The target was the gas vesicle protein from Pseudomonas.

Target sequence: MVWHGRQTDWLLQRLVQLVNNTELEFGITLTVDAGLISGQLISGKHYFKTMAEAFGGGSADETQEIRDAFKSLWLDEDEGGSPPVQFIHLKNARFFIGGQLEPHGVLWRGTIASVTGFNLGELVA

Starting antibody Fv, numbered sequentially along each chain: VH: QVQLVQSGAEVKKPGSSVKVSCKASGYTVRNFPQHWVRQAPGQGLEWIGYIFPDYGLLEYNQKFKDKATITADESTNTAYMELSSLRSEDTAVYYCARSRGPIRYWGQGTLVTVSS VL: DIQMTQSPSTLSASVGDRVTITCSASSSVDYVHWYQQKPGKAPKLLIYTTDYLRSGVPARFSGSGSGTEFTLTISSLQPDDFATYYCHQSKSFPETFGQGTKVEVK

A model of the two together, with the target as the first chain:
């Protein structure tokens, strides 16, 4: 019996772990089923903080509970070895589809298992 | 329990060198950035640099690049910082620290006094 | 280099006071960390990523801000809170701290 499964790129896992465990961030381009996505690789903590801020901008205090809920989604994992990471987070992420790079970046989250290739650096127009 | 234990205070003459040790327990030095931070008497905190052995990262504040040498010995789970060509303005408390994101754990500090 | 400037440098306060410390960055940073230091002791992480309390830090501490302006607030000062406080940026090398704010008894 031959087993075929989607491999998780160990180097990409280590890069995700690096940004989760440090304050480093850098440009990256990912090959995914929809095409290419280009942005800055960030930590999960940075992702959830940024997402929480999107709900709490200049709006009234009634959105504070939503902001707090989003902040709480990132658990501060303390000491010891971590299991392999499964998710990857980008800020200022832009899709390149059909020969076109989207003009504005978004906050993006996906699984590492869905990435079929990557290169360092963001795409430029 | 994460703990960082530094070597004892040192009194040195100008022109000499000193090597401060930072013994880690409760974690493996390979797996996290090990920082060095100084605090001159009556002054604030100043970042010297860090080493992250698992990724081969070694970063210095350019101010200290010719003054400090940061190393780690994984077999003894100990980080080191050596200060060379000591001058009186190098008198300070030197802290080792471990980060995961922010700096989360600090050693007790090592007073290095440089006087003639 | 990103310079971090804290205000005030020294603050006299009484137990029960609301204390506010500001930290200004010379260029935009994504977030800051806050540390507490008592005389003769190493700093201790208090708040990370602008507004997350470290486990075990009392709820009277809070942080806020973005871009170049950040604030640490103590809602009701307690005797244990007399200390020096530092903000810290790690967006760019060299990592830098504010010069410190000493909170002392009035």
């Amino acid at each position: 019996m031959v087993w075929h499964g989607r491999q998780t790129d160990w180097l990409l896992q280590r890069l995700v772990q690096l940004v989760n465990n440090t304050e480093l961030e850098f440009g990256i381009t990912l090959t995914v089923d929809a095409g290419l996505i280009s942005g800055q690789l960030i930590s999960g903590k940075h992702y959830f903080k940024t997402m929480a801020e999107a709900f709490g901008g200049g709006s009234a205090d009634e959105t504070q509970e939503i902001r707090d809920a989003f902040k709480s989604l990132w658990l501060d994992e303390d000491e010891g070895g971590s299991p392999p990471v499964q998710f990857i987070h980008l800020k200022n992420a832009r899709f390149f589809i059909g020969g076109q790079l989207e003009p504005h970046g978004v906050l993006w989250r996906g699984t590492i298992a869905s990435v079929t290739g990557f290169n360092l650096g963001e795409l430029v127009a | 329990q994460v703990q960082l234990v530094q070597s004892g205070a040192e009194v040195k003459k100008p022109g000499s060198s000193v090597k401060v040790s930072c013994k880690a327990s409760g974690y493996t030095v390979r797996n996290f950035p090990q920082h060095w931070v100084r605090q001159a008497p009556g002054q604030g905190l100043e970042w010297i640099g860090y080493i992250f052995p698992d990724y081969g990262l070694l970063e210095y504040n350019q101010k200290f690049k010719d003054k400090a040498t940061i190393t780690a010995d994984e077999s003894t789970n100990t980080a080191y910082m050596e200060l060379s060509s000591l001058r009186s303005e190098d008198t300070a408390v030197y802290y080792c620290a471990r980060s995961r994101g922010p700096i989360r754990y600090w050693g007790q500090g090592t007073l290095v006094t440089v006087s003639s | 280099d990103i310079q971090m400037t804290q205000s005030p440098s020294t603050l006299s306060a009484s137990v029960g006071d609301r204390v506010t410390i500001t930290c200004s960055a010379s260029s935009s940073v994504d977030y800051v960390h806050w540390y507490q230091q008592k005389p003769g002791k190493a700093p201790k992480l208090l708040i990370y990523t602008t507004d997350y309390l470290r486990s075990g830090v009392p709820a009277r501490f809070s942080g806020s801000g973005s871009g170049t302006e950040f604030t640490l607030t103590i809602s009701s000062l307690q005797p244990d809170d007399f200390a020096t406080y530092y903000c810290h940026q790690s967006k760019s090398f060299p990592e830098t701290f504010g010069q410190g704010t000493k909170v002392e008894v009035k």

Every structure and binding outcome described here was computed, not measured.

The first mutant put threonine in place of light-chain Tyr52, a CDR-L2 residue that lay against target Lys49 and Lys71 and hydrogen-bonded to the Lys71 backbone. It ranked far lower than the starting design and had no reliable docked structure. Threonine probably lacked the reach to cover these lysines and had no charge to compensate.

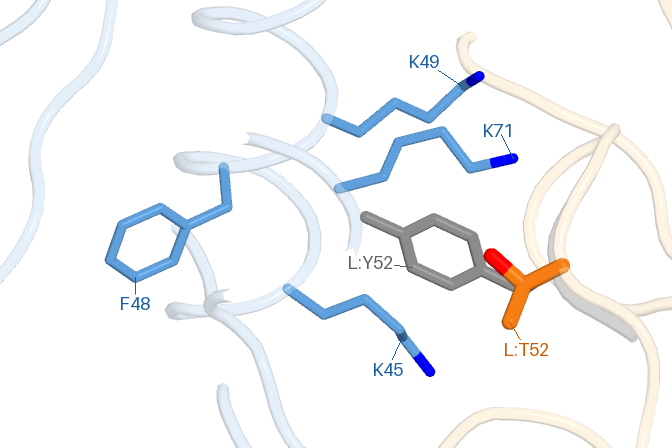
Threonine at light-chain 52, overlaid on the earlier pose near target Lys49 and Lys71, with the old side chain gray, the new orange and the target blue. These views use one predicted model apiece and draw its polar contacts as dashes; only those that persist from model to model count as bonds in the text.

Next came tyrosine in place of heavy-chain Gly101 (CDR-H3) and asparagine in place of light-chain His33 (CDR-L1). The glycine had a backbone hydrogen bond with target Asn21, and the histidine grazed target Glu23. Predicted affinity was lower. The binding mode was uncertain, so neither substitution could be singled out.

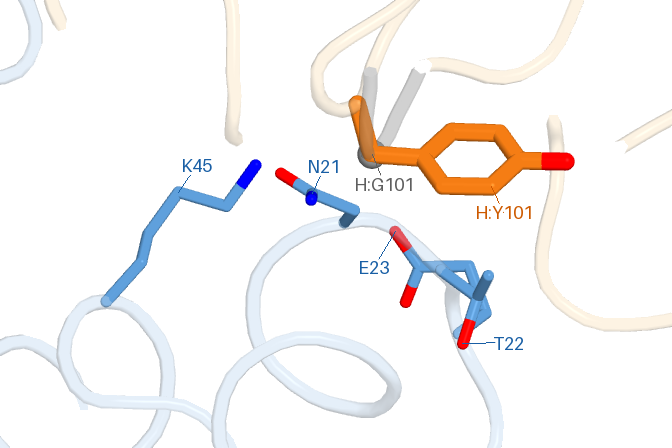
Tyrosine at heavy-chain 101 near target Asn21, Thr22 and Glu23.

Proline in place of heavy-chain Arg104 (CDR-H3) was combined with threonine in place of light-chain Asp51 and tyrosine in place of light-chain Phe93. The arginine formed a salt bridge with target Asp76, the aspartate paired with Lys49 and Lys71, and the phenylalanine rested on Leu24. The combination was computed to be highly unfavorable and could not be placed reliably. Losing charge pairs was a plausible cause.

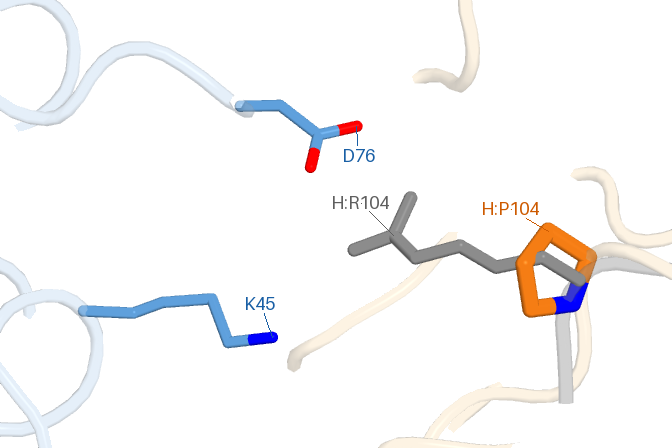
Proline at heavy-chain 104, overlaid on the earlier pose near target Lys45 and Asp76.

Another mutant had arginine in place of heavy-chain Pro33 (CDR-H1), which brushed target Asn21 and Thr22, and methionine in place of the lysine-contacting light-chain Tyr52. It was predicted to destabilize the complex greatly. No dependable structure emerged to show which change mattered.

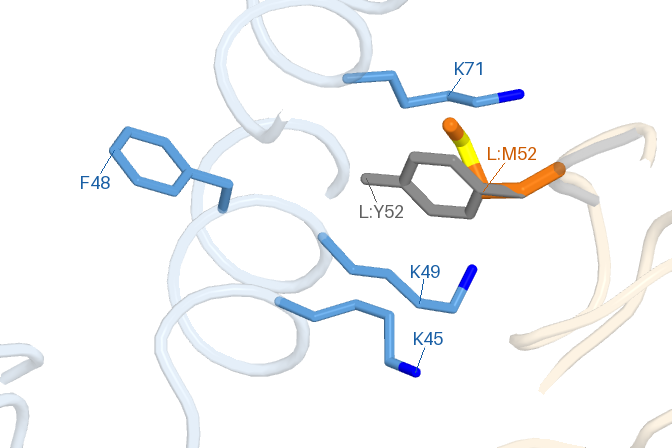
Methionine at light-chain 52, overlaid on the earlier pose near target Lys49 and Lys71.

Aspartate in place of light-chain Tyr52, the ring against target Lys49 and Lys71, was tested alone. It ranked about level with the start and was not kept. The aspartate formed salt bridges with target Lys45 and Lys49, while light-chain Tyr31 lost contacts with Glu23 and His46. Charge pairing apparently made up for the missing ring.

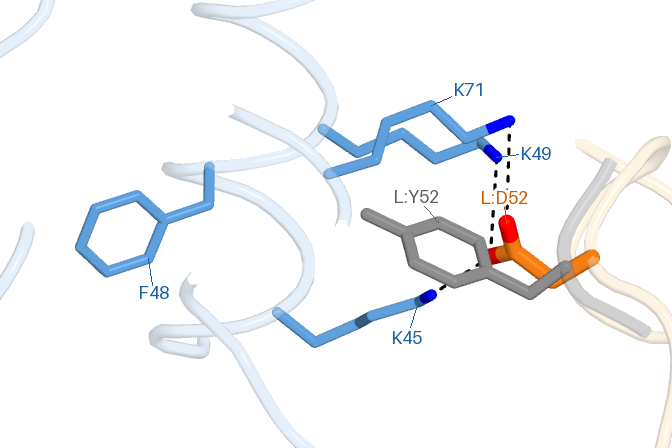
Aspartate at light-chain 52 among target Lys45, Lys49 and Lys71.

Serine in place of heavy-chain Pro33, beside target Asn21, came with proline in place of light-chain Asp51 and arginine in place of light-chain Tyr52, both facing Lys49 and Lys71. The mutant was expected to reduce affinity sharply, and its docking was unresolved. Removing an acid and adding a base beside lysines may have caused repulsion.

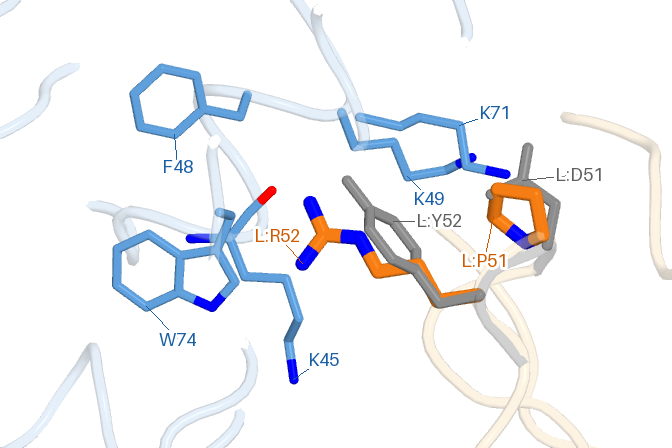
Proline and arginine at light-chain 51 and 52, overlaid on the earlier pose near target Lys49 and Lys71.

The next mutant carried glutamine in place of heavy-chain Gly101, glycine in place of heavy-chain Arg104 and asparagine in place of light-chain Asp30 (CDR-L1). The old residues bonded to target Asn21, Asp76 and Lys91, respectively. It ranked far lower, with no trustworthy pose. Lost salt bridges may have contributed, but the effects could not be separated.

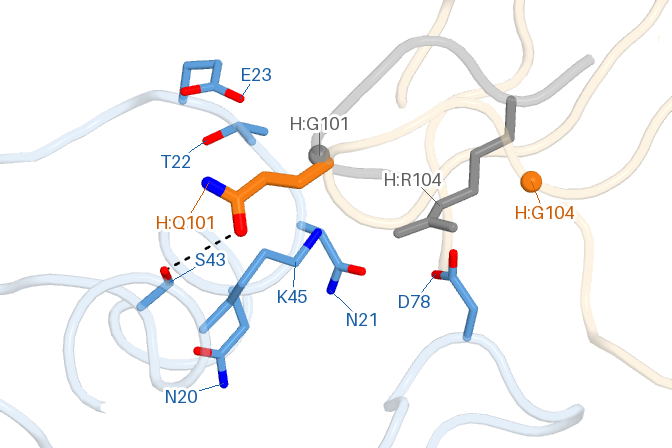
Glutamine and glycine at heavy-chain 101 and 104 near target Asn21, Lys45 and Asp78.

Glutamine in place of heavy-chain Arg104 was paired with arginine in place of light-chain Tyr48, a framework residue. Both originals bonded to target Asp76, and the tyrosine also leaned on Lys45. Predicted affinity was much lower and the binding mode unclear. The pair may have weakened the hold on Asp76 while bringing positive charge toward Lys45.

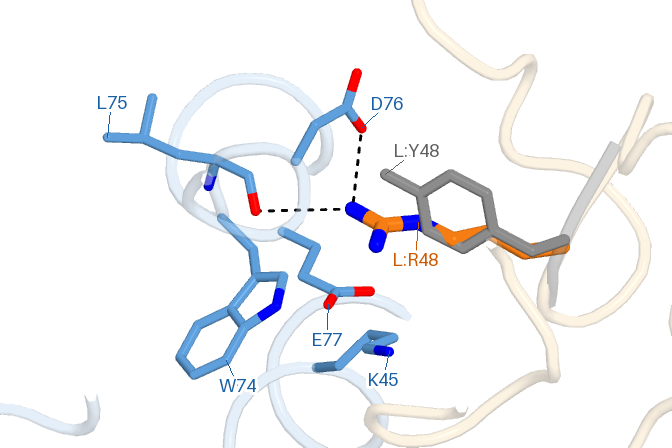
Arginine at light-chain 48 near target Lys45 and Asp76.

A heavy-chain mutant combined threonine in place of Pro33, leucine in place of Arg100 and glycine in place of Tyr105. The proline skimmed target Asn21 and Thr22, the arginine hydrogen-bonded to Asn21 and the Glu77 backbone, and the tyrosine had no consistent contact. This was computed to be strongly unfavorable and gave no credible complex. Leucine could not supply arginine's side-chain hydrogen bonds, though its effect was not isolated.

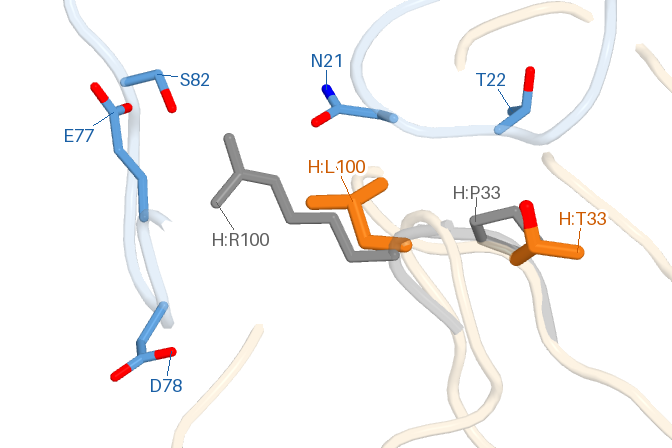
Threonine and leucine at heavy-chain 33 and 100, overlaid on the earlier pose near target Asn21 and Glu77.

Histidine in place of heavy-chain Pro33, which lightly touched target Asn21 and Thr22, was tried by itself. It ranked far lower and did not dock reliably. Such faint contacts did not explain the drop; proline may have held the loop in shape.

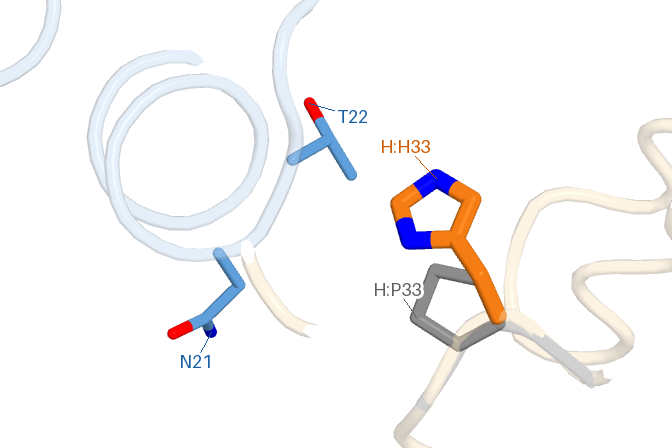
Histidine at heavy-chain 33, overlaid on the earlier pose near target Asn21 and Thr22.

Leucine in place of heavy-chain Phe32, which grazed target Glu79 and Gly80, accompanied glutamine in place of heavy-chain Gly101, the backbone partner of Asn21. The pair was predicted to stabilize the complex and became the running best. Leu32 packed against Asn21, while Gln101 hydrogen-bonded to target Ser43 and the Thr22 backbone. Heavy-chain Arg98 gained a salt bridge to Asp78, although light-chain Tyr48 let go of Asp76. Glutamine's polar reach plausibly helped, but the credit belonged to the pair.

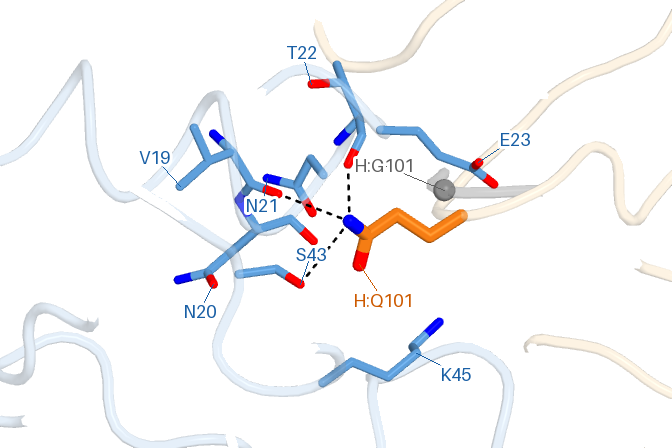
Glutamine at heavy-chain 101 near target Thr22, Glu23, Ser43 and Lys45.

On that background, phenylalanine went in place of heavy-chain Asp54 (CDR-H2), which held target Arg14 through a salt bridge and a backbone hydrogen bond. Predicted affinity was lower. The ring only packed against Arg14, apparently a poor exchange for an opposite charge.

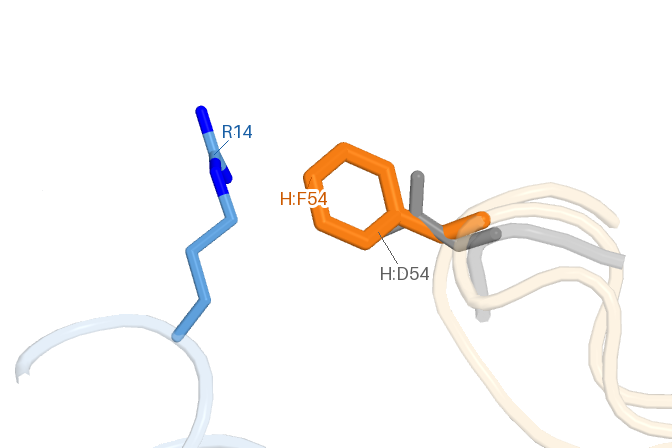
Phenylalanine at heavy-chain 54 beside target Arg14.

Arginine was then put in place of heavy-chain Ser99, a CDR-H3 residue with no lasting target contact. The ranking was essentially unchanged, and the substitution was dropped. Arg99 formed a salt bridge with target Glu23, but backbone hydrogen bonds from heavy-chain Gln101 to Lys45 and light-chain Ser55 to Glu79 disappeared, perhaps cancelling the gain.

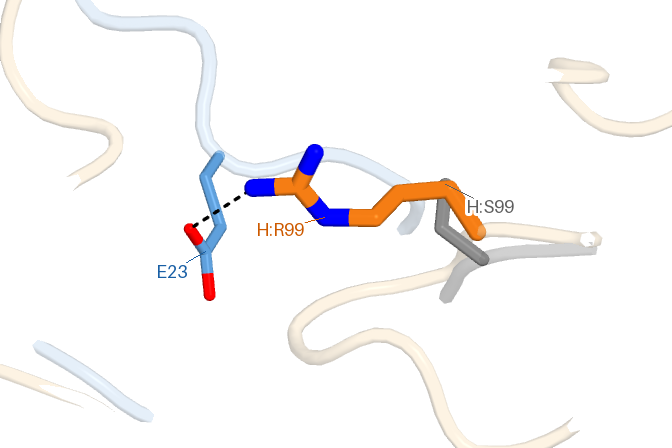
Arginine at heavy-chain 99 beside target Glu23.

Aspartate in place of light-chain Tyr52, which still lay against target Lys49 and Lys71, was revisited in the running best. It was expected to enhance affinity and was carried forward. Asp52 formed salt bridges with both lysines, and heavy-chain Arg98 and Arg104 picked up target Glu77 as Arg100 released it. An acid seemed to suit this basic patch, although its earlier neutral result suggested that the benefit depended on the surrounding design.

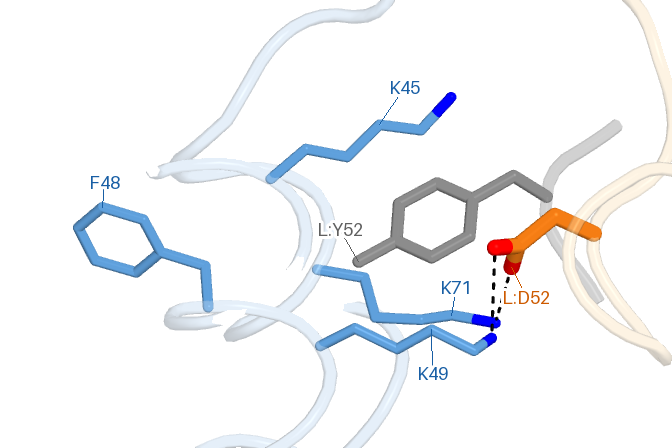
Aspartate at light-chain 52 near target Lys49 and Lys71.

Aspartate was also tried in place of heavy-chain Arg104, which now paired with target Asp76, Glu77 and Asp78 while sitting near Lys45. The substitution was predicted to destabilize the complex severely. Asp104 made no stable contact, and heavy-chain Arg98 and Arg100 lost bonds to Glu77 and Asn21. The acidic loop probably needed a positive partner here, consistent with every earlier mutant lacking Arg104.

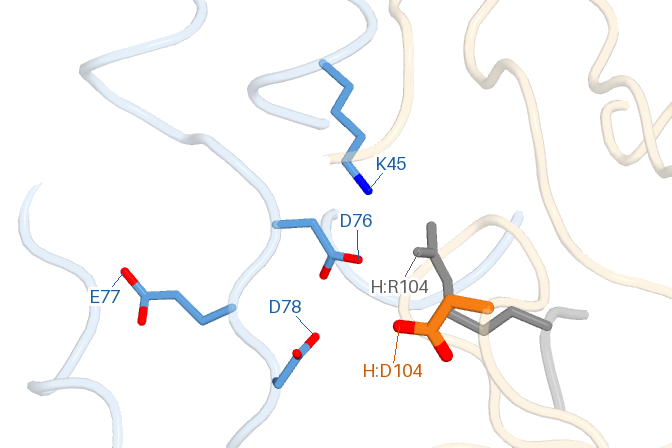
Aspartate at heavy-chain 104 near target Lys45, Asp76, Glu77 and Asp78.

Isoleucine in place of heavy-chain Val29, which had no regular target contact, was combined with asparagine in place of light-chain Asp30 and phenylalanine in place of light-chain Tyr31. The aspartate paired with target Lys91 but sat near Glu25, and the tyrosine lay against His46 and Lys49. The mutant ranked higher and became the running best. Asn30 hydrogen-bonded to Glu25 and packed on His46, Phe31 added contact with Glu23, and Ile29 stayed off the interface. Relieving repulsion from Glu25 may have outweighed losing the Lys91 bridge, though no substitution was tested alone.

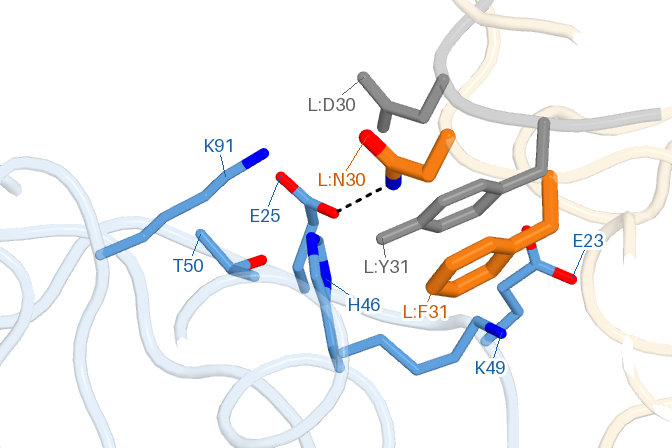
Asparagine and phenylalanine at light-chain 30 and 31 near target Glu23, Glu25, His46 and Lys49.

That mutant was the best overall, ranking far higher than the start with a confidently modelled interface. It carried heavy-chain Ile29, Leu32 and Gln101 and light-chain Asn30, Phe31 and Asp52.

Final sequences: VH: QVQLVQSGAEVKKPGSSVKVSCKASGYTIRNLPQHWVRQAPGQGLEWIGYIFPDYGLLEYNQKFKDKATITADESTNTAYMELSSLRSEDTAVYYCARSRQPIRYWGQGTLVTVSS VL: DIQMTQSPSTLSASVGDRVTITCSASSSVNFVHWYQQKPGKAPKLLIYTTDDLRSGVPARFSGSGSGTEFTLTISSLQPDDFATYYCHQSKSFPETFGQGTKVEVK

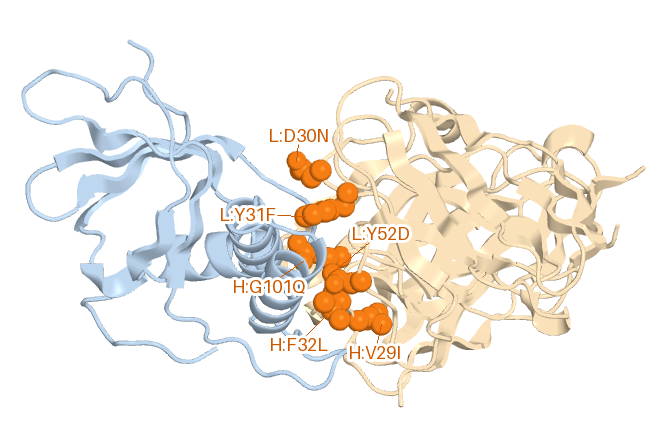
The final complex, with the target pale blue, the binder pale orange and the changed side chains as orange spheres.

The predictions favored a binder that matched the target's charged patches. The acidic loop from Asp76 to Glu79 was best met by heavy-chain arginines at 98, 100 and especially 104. Target Lys45, Lys49 and Lys71 suited aspartates at light-chain 51 and 52, and target Arg14 suited heavy-chain Asp54. Between these patches, the preferred design placed heavy-chain Phe52 and Tyr55 on target Leu18, heavy-chain Leu32 on Asn21, and heavy-chain Gln101 within hydrogen-bonding reach of Thr22 and Ser43. Its light chain offered neutral, polar Asn30 to target Glu25, aromatic Phe31 to His46 and Phe93 to Leu24.

The predictions argued against replacing heavy-chain Pro33, removing the charge of heavy-chain Asp54 or Arg104, and trading light-chain Tyr52 for a small uncharged residue. An added salt bridge did not by itself ensure higher predicted affinity.